Biochemist: A leucine on a helix of our target, an N-acetyltransferase domain-containing protein from Listeriaceae, offers a greasy side chain beside a glutamate and a lysine. A 91-residue minibinder faces it.

Target: MQIRLSVREDASSMVELEHLVWTPGTTPGNIHFDSEAEFLLKNPPGSKVVVVKEDKVIGILGYKSPIPLPSNKHVVELDIAVHPDYQREGIGQLLMDKMKEIAREKGYLKISLRVLSINQRAIRFYEKNGFKQEGLLEKEFIIDGKFVDDILMAYFL

Starting binder: LSPEEREAVNRREAREVARAFLAAIARRDNDEIARLLDGIRDSRNPAIKLVYAVMEEPVEEFLYYARYGHVEEVVEELRQKFQRVLDMLSQ

Predicted starting complex, target first:
């Protein structure tokens, strides 16, 4: 099991993982890539941290500046995807530890994320890792005919 | 035209689009960047559809925040995204 930056050869495995983790309970939108070319253009080699086991991507950490303004450059927004068959193997924790390491190295002062109110497993995971709710967007989405809140969480370095 | 020749024409046209964006970015010509995006929205060229699919959100975000002035790191990021598109279309 290896943690490293993504490479071109990871693309098909990363696309497969992204399509597997998209559900009404984890994301408000449809994450779908029509081609490997589209994926690579949106997620170039080196743009993600991956956890790889037997040439299969089983975890992806993405991070970005949420607002492209100098006044926001101290903030980094994360997203973590873990392959559903590997949920109990500490992959999420490995990626979270890596995110905090990257944030310290790059001088970020705040790590932020968004999580659907119905994703209690993720919320508990983030709370365990020192994230606290800093906002709530009530009824932000309608998923399967039901209102879902969007929770804003943050970790301060 | 054969399917292969048609694809080559489509990719050449898409490369010309990417180069036009790169030139407009180099000039900091926000109006031209917006015009170019609008001009490709409804293209039936599959290669240009790919450019639009990849670049619509980055361009719209860039133009929205450009109201506060150009941040050179943000301009360079947009340039790199278009350069990657151009490189992909050139393979």

Structural biologist: That is target L41, flanked by E38 and K42. The binder also covers a nonpolar target stretch, I67 through P70. All structures and binding changes here come from computational prediction, not laboratory measurement. Each variant is built from and compared with the best binder so far, the reference.

Biochemist: Binder L50 rests against target E38 and L41. Is L to R at position 50 likely to reinforce the interaction?

Structural biologist: No, it is predicted to undermine it severely. No reliable bound arrangement emerges; a long, charged side chain probably fits poorly against L41.

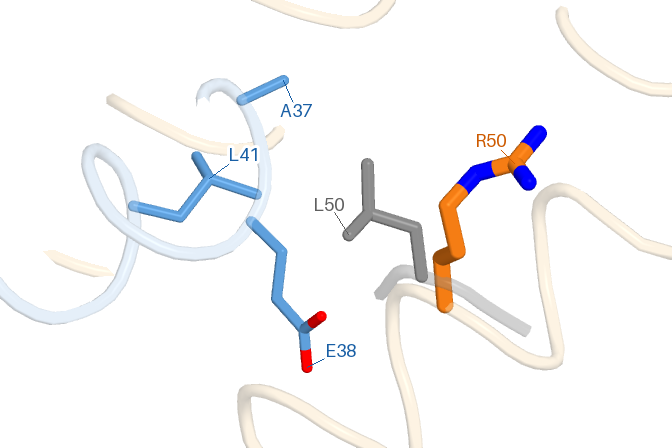
L to R at position 50, with the old side chain gray, the new one orange, and target A37, E38 and L41 blue. Each close-up shows one of several predicted models, with close polar atoms joined by dashes; the text follows the consensus of the predictions, so the two can differ.

Biochemist: Binder V54 touches target E38, L41 and K42, and binder Y65 covers target I67, P68 and L69. Do V to E at position 54 and Y to E at position 65 improve or worsen binding?

Structural biologist: They greatly worsen predicted binding, leaving the binder's placement uncertain. Both put charge against nonpolar surface, so either could be responsible.

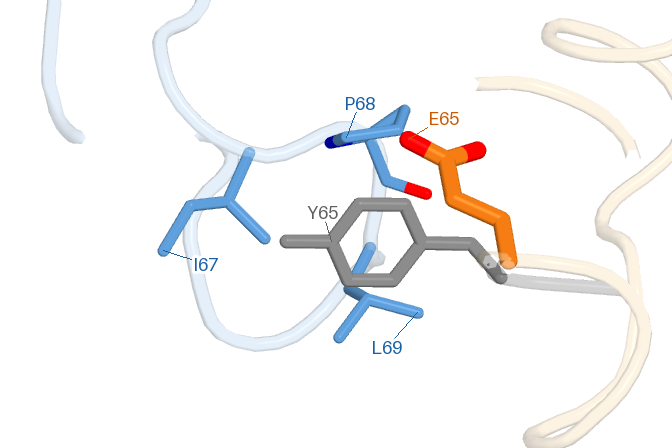
Y to E at position 65, overlaid on the reference pose, with target I67, P68 and L69.

Biochemist: Does V to D at position 54 alone, facing that same target helix, tighten or loosen the modelled complex?

Structural biologist: It loosens it sharply, and no dependable pose remains. Aspartate is presumably costly to bury against target L41 and may repel E38.

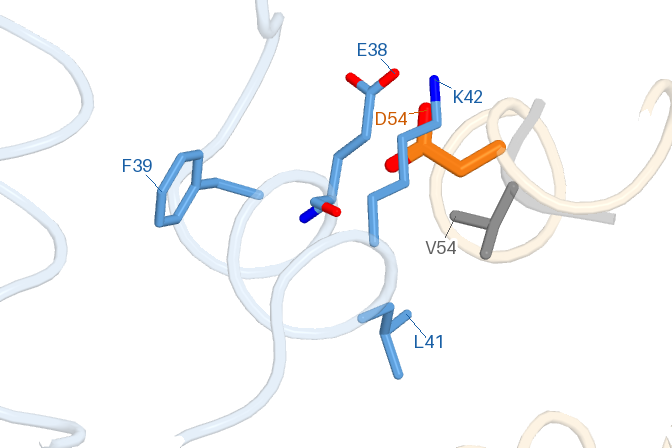
V to D at position 54, overlaid on the reference pose, with target E38, F39, L41 and K42.

Biochemist: Binder R84 leans on target P44, while binder Q91 grazes target R8. Do R to E at position 84 and Q to E at position 91 make a better binder?

Structural biologist: No, a poorer one is predicted. E84 only brushes target L41 and P44, and E91 has no lasting contact. Glutamate may lack arginine's reach, though the mutations aren't separated.

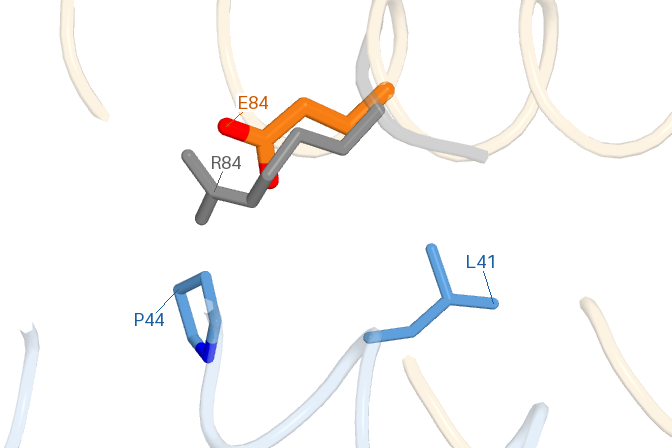
R to E at position 84, with target L41 and P44.

Biochemist: Binder N30 and E73 make no consistent target contact. With N to L at position 30 and E to D at position 73, is affinity lost or gained?

Structural biologist: Predicted affinity is gained, and this becomes the reference. L30 stays off the target, while D73 meets target P70 and binder V71 leaves it. Binder L50 now reaches target A37, and binder H70 reaches target L69. The shorter acid may allow closer seating, but L30 could contribute indirectly.

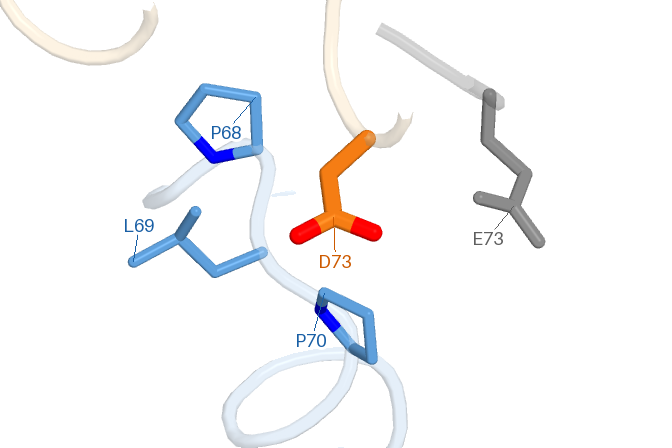
E to D at position 73, the earlier binder overlaid on the new pose, with target P68, L69 and P70.

Biochemist: Binder Y65 spans target I67, P68 and L69. Is Y to H at position 65 likely to reinforce the interaction?

Structural biologist: No, the prediction is a weaker interaction. H65 keeps only P68, suggesting that its smaller, more polar ring cannot cover this stretch.

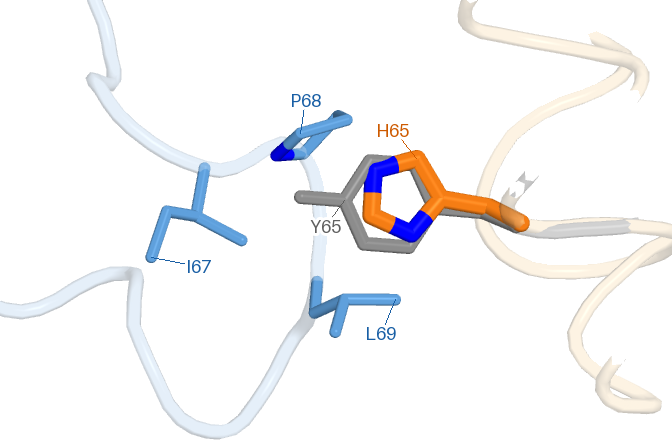
Y to H at position 65, with target I67, P68 and L69.

Biochemist: Binder E61 shares target P68 with Y65. Do E to F at position 61 and Y to F at position 65 improve or worsen binding?

Structural biologist: They worsen computed binding considerably. Yet F61 still touches P68, and F65 keeps all of tyrosine's partners, so the contacts don't explain the drop.

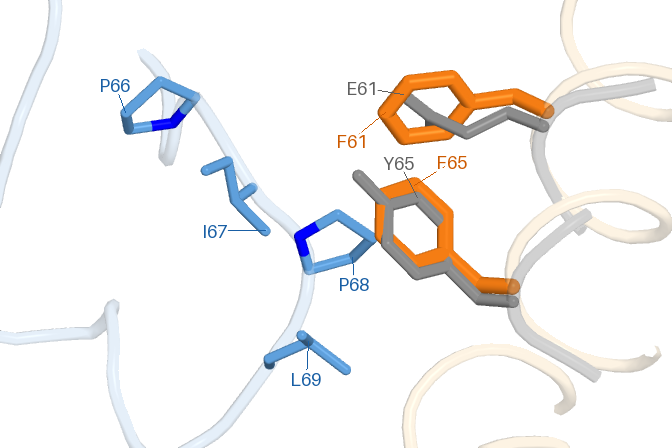
E to F at position 61 and Y to F at position 65, with target P66 through L69.

Biochemist: Binder R84 meets target P44, and binder M88 lies against target A37 and L41. Do R to Q at position 84 and M to Q at position 88 tighten or loosen the complex?

Structural biologist: The modelled complex loosens greatly. Q84 only skims target L41 and P44, while Q88 touches target L40 and L41 and hydrogen-bonds to their backbone. Binder A53 loses its backbone hydrogen bond to target K42, and binder V54 loses target E38. The new polar bonds apparently fail to compensate.

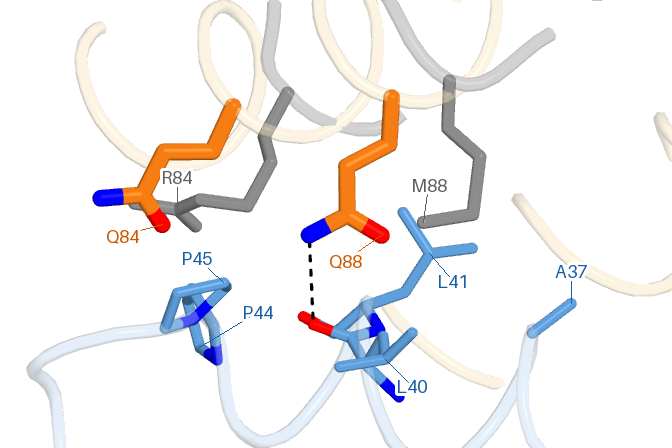
R to Q at position 84 and M to Q at position 88, with target A37, L40, L41 and P44.

Biochemist: Neither binder A18 nor Y68 steadily touches the target in this reference. Do A to V at position 18 and Y to R at position 68 make a better binder?

Structural biologist: Yes, it is predicted to be better, and both mutations join the reference. Neither new residue holds a target contact, so the interface offers no clear explanation.

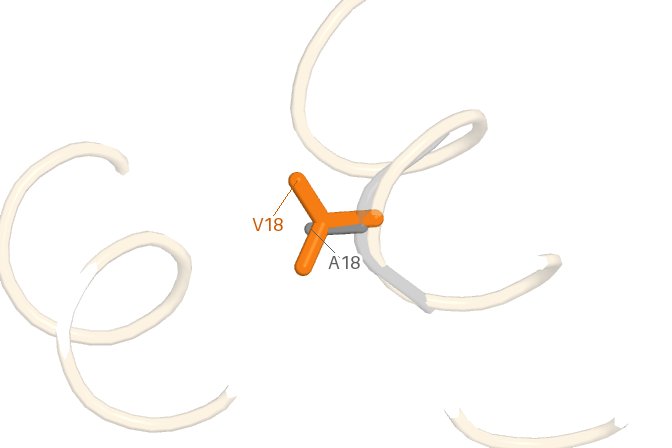
A to V at position 18, with no target residue near enough to draw.

Biochemist: Binder L50 sits against target A37, E38 and L41, and binder H70 against target L69. With L to Y at position 50 and H to Y at position 70, is affinity lost or gained?

Structural biologist: Much of the predicted affinity is lost, and the binder has no convincing placement. Tyrosine may be too bulky at position 50, although Y70 could also matter.

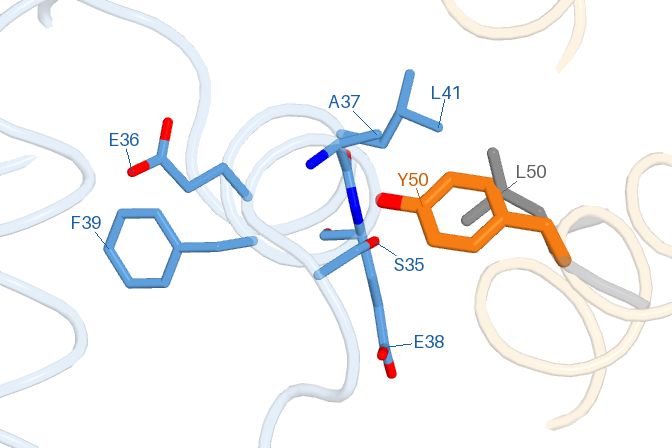
L to Y at position 50, overlaid on the reference pose, with target A37, E38 and L41.

Biochemist: Is H to S at position 70 alone, beside target L69, likely to reinforce the interaction?

Structural biologist: No, it is expected to undermine it. S70 has no stable target contact, probably because serine is too short to reach L69.

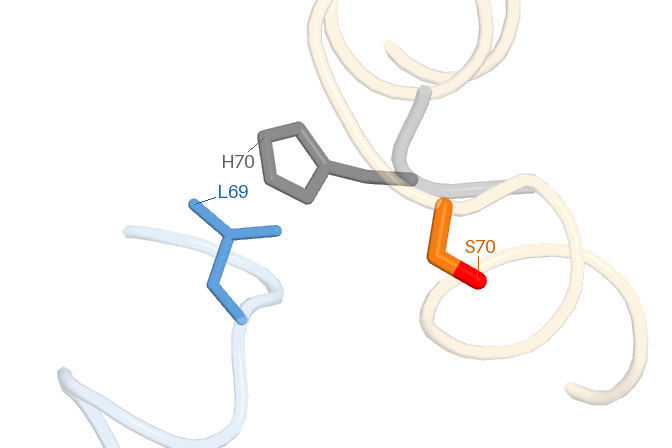
H to S at position 70, with target L69.

Biochemist: Binder H70 and R84 touch target L69 and P44, respectively. Do H to V at position 70 and R to I at position 84 improve or worsen binding?

Structural biologist: Predicted binding is far worse. V70 retains L69, but I84 hardly reaches target L41 and P44. That echoes the other replacements of R84 and suggests its length matters, though none isolates it.

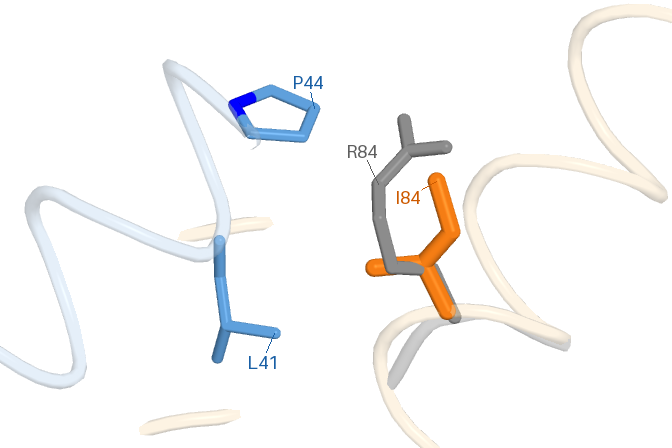
R to I at position 84, with target L41 and P44.

Biochemist: Binder L50 contacts target A37, E38 and L41, and binder E61 contacts target P68. Do L to F at position 50 and E to I at position 61 tighten or loosen the complex?

Structural biologist: They loosen the computed complex drastically, leaving no trustworthy pose. Phenylalanine may crowd the target helix, or losing E61 may be costly; both readings fit the earlier variants.

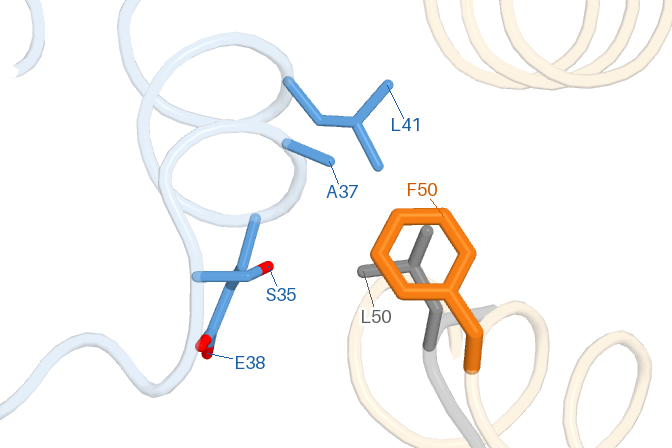
L to F at position 50, with target S35, A37, E38 and L41.

Biochemist: Binder D73 now touches target L69 and P70, while L50 sits on that helix. Do L to Y at position 50 and D to L at position 73 make a better binder?

Structural biologist: No, a far poorer one is predicted, with its position unresolved. An aromatic ring at position 50 is again suspect, but L73's share is unknown.

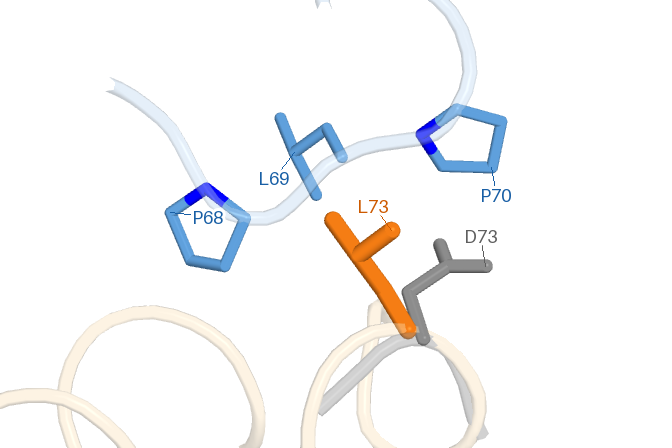
D to L at position 73, overlaid on the reference pose, with target P68, L69 and P70.

Biochemist: Binder M88 covers target A37 and L41. Does M to Y at position 88 lose or gain affinity?

Structural biologist: It gains predicted affinity and is kept. Y88 retains both partners, although binder V85 loses contact with L41. The broad ring plausibly covers this nonpolar patch better than methionine or glutamine does.

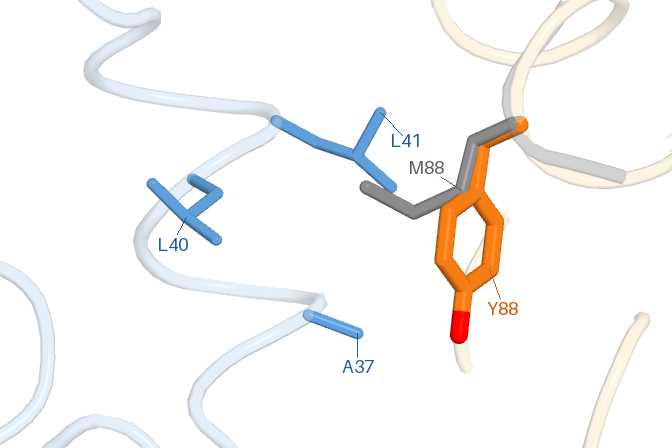
M to Y at position 88, with target A37, L40 and L41.

Biochemist: Which design ranks best overall?

Structural biologist: That variant, carrying V18, L30, R68, D73 and Y88. It is predicted to bind far better than the start, with a confidently modelled interface.

Its sequence: LSPEEREAVNRREAREVVRAFLAAIARRDLDEIARLLDGIRDSRNPAIKLVYAVMEEPVEEFLYYARRGHVEDVVEELRQKFQRVLDYLSQ

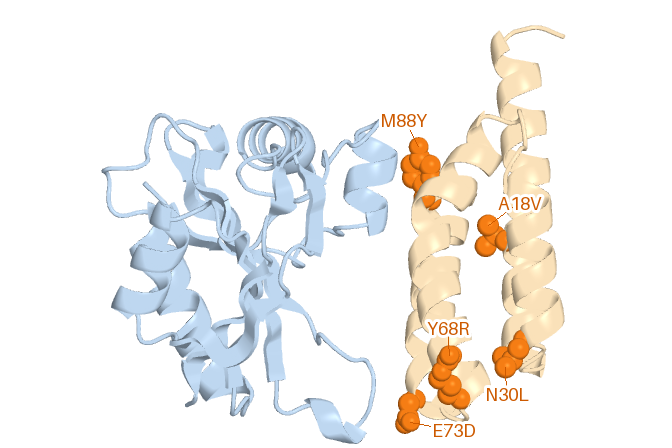
The whole complex, target pale blue and binder pale orange, with side chains that differ from the start as orange spheres.

Biochemist: What does this target want from a binder?

Structural biologist: The predictions favor covering two patches. Around target L41, they favor binder leucine at 50, a compact nonpolar valine at 54 and tyrosine at 88. The binder's long R84 reaches target P44 and hydrogen-bonds to the L41 backbone, while the backbone of binder A53 bonds to target K42.

Along target I67 through P70, they favor a broad tyrosine at binder position 65 and histidine at 70, supported by E61, D73 and V74.

They disfavor arginine at 50, an acid at 54, and shrinking 65 to histidine or 70 to serine. Aromatic rings at 50 and replacements of E61 or R84 also look risky, though that evidence comes only from paired mutations.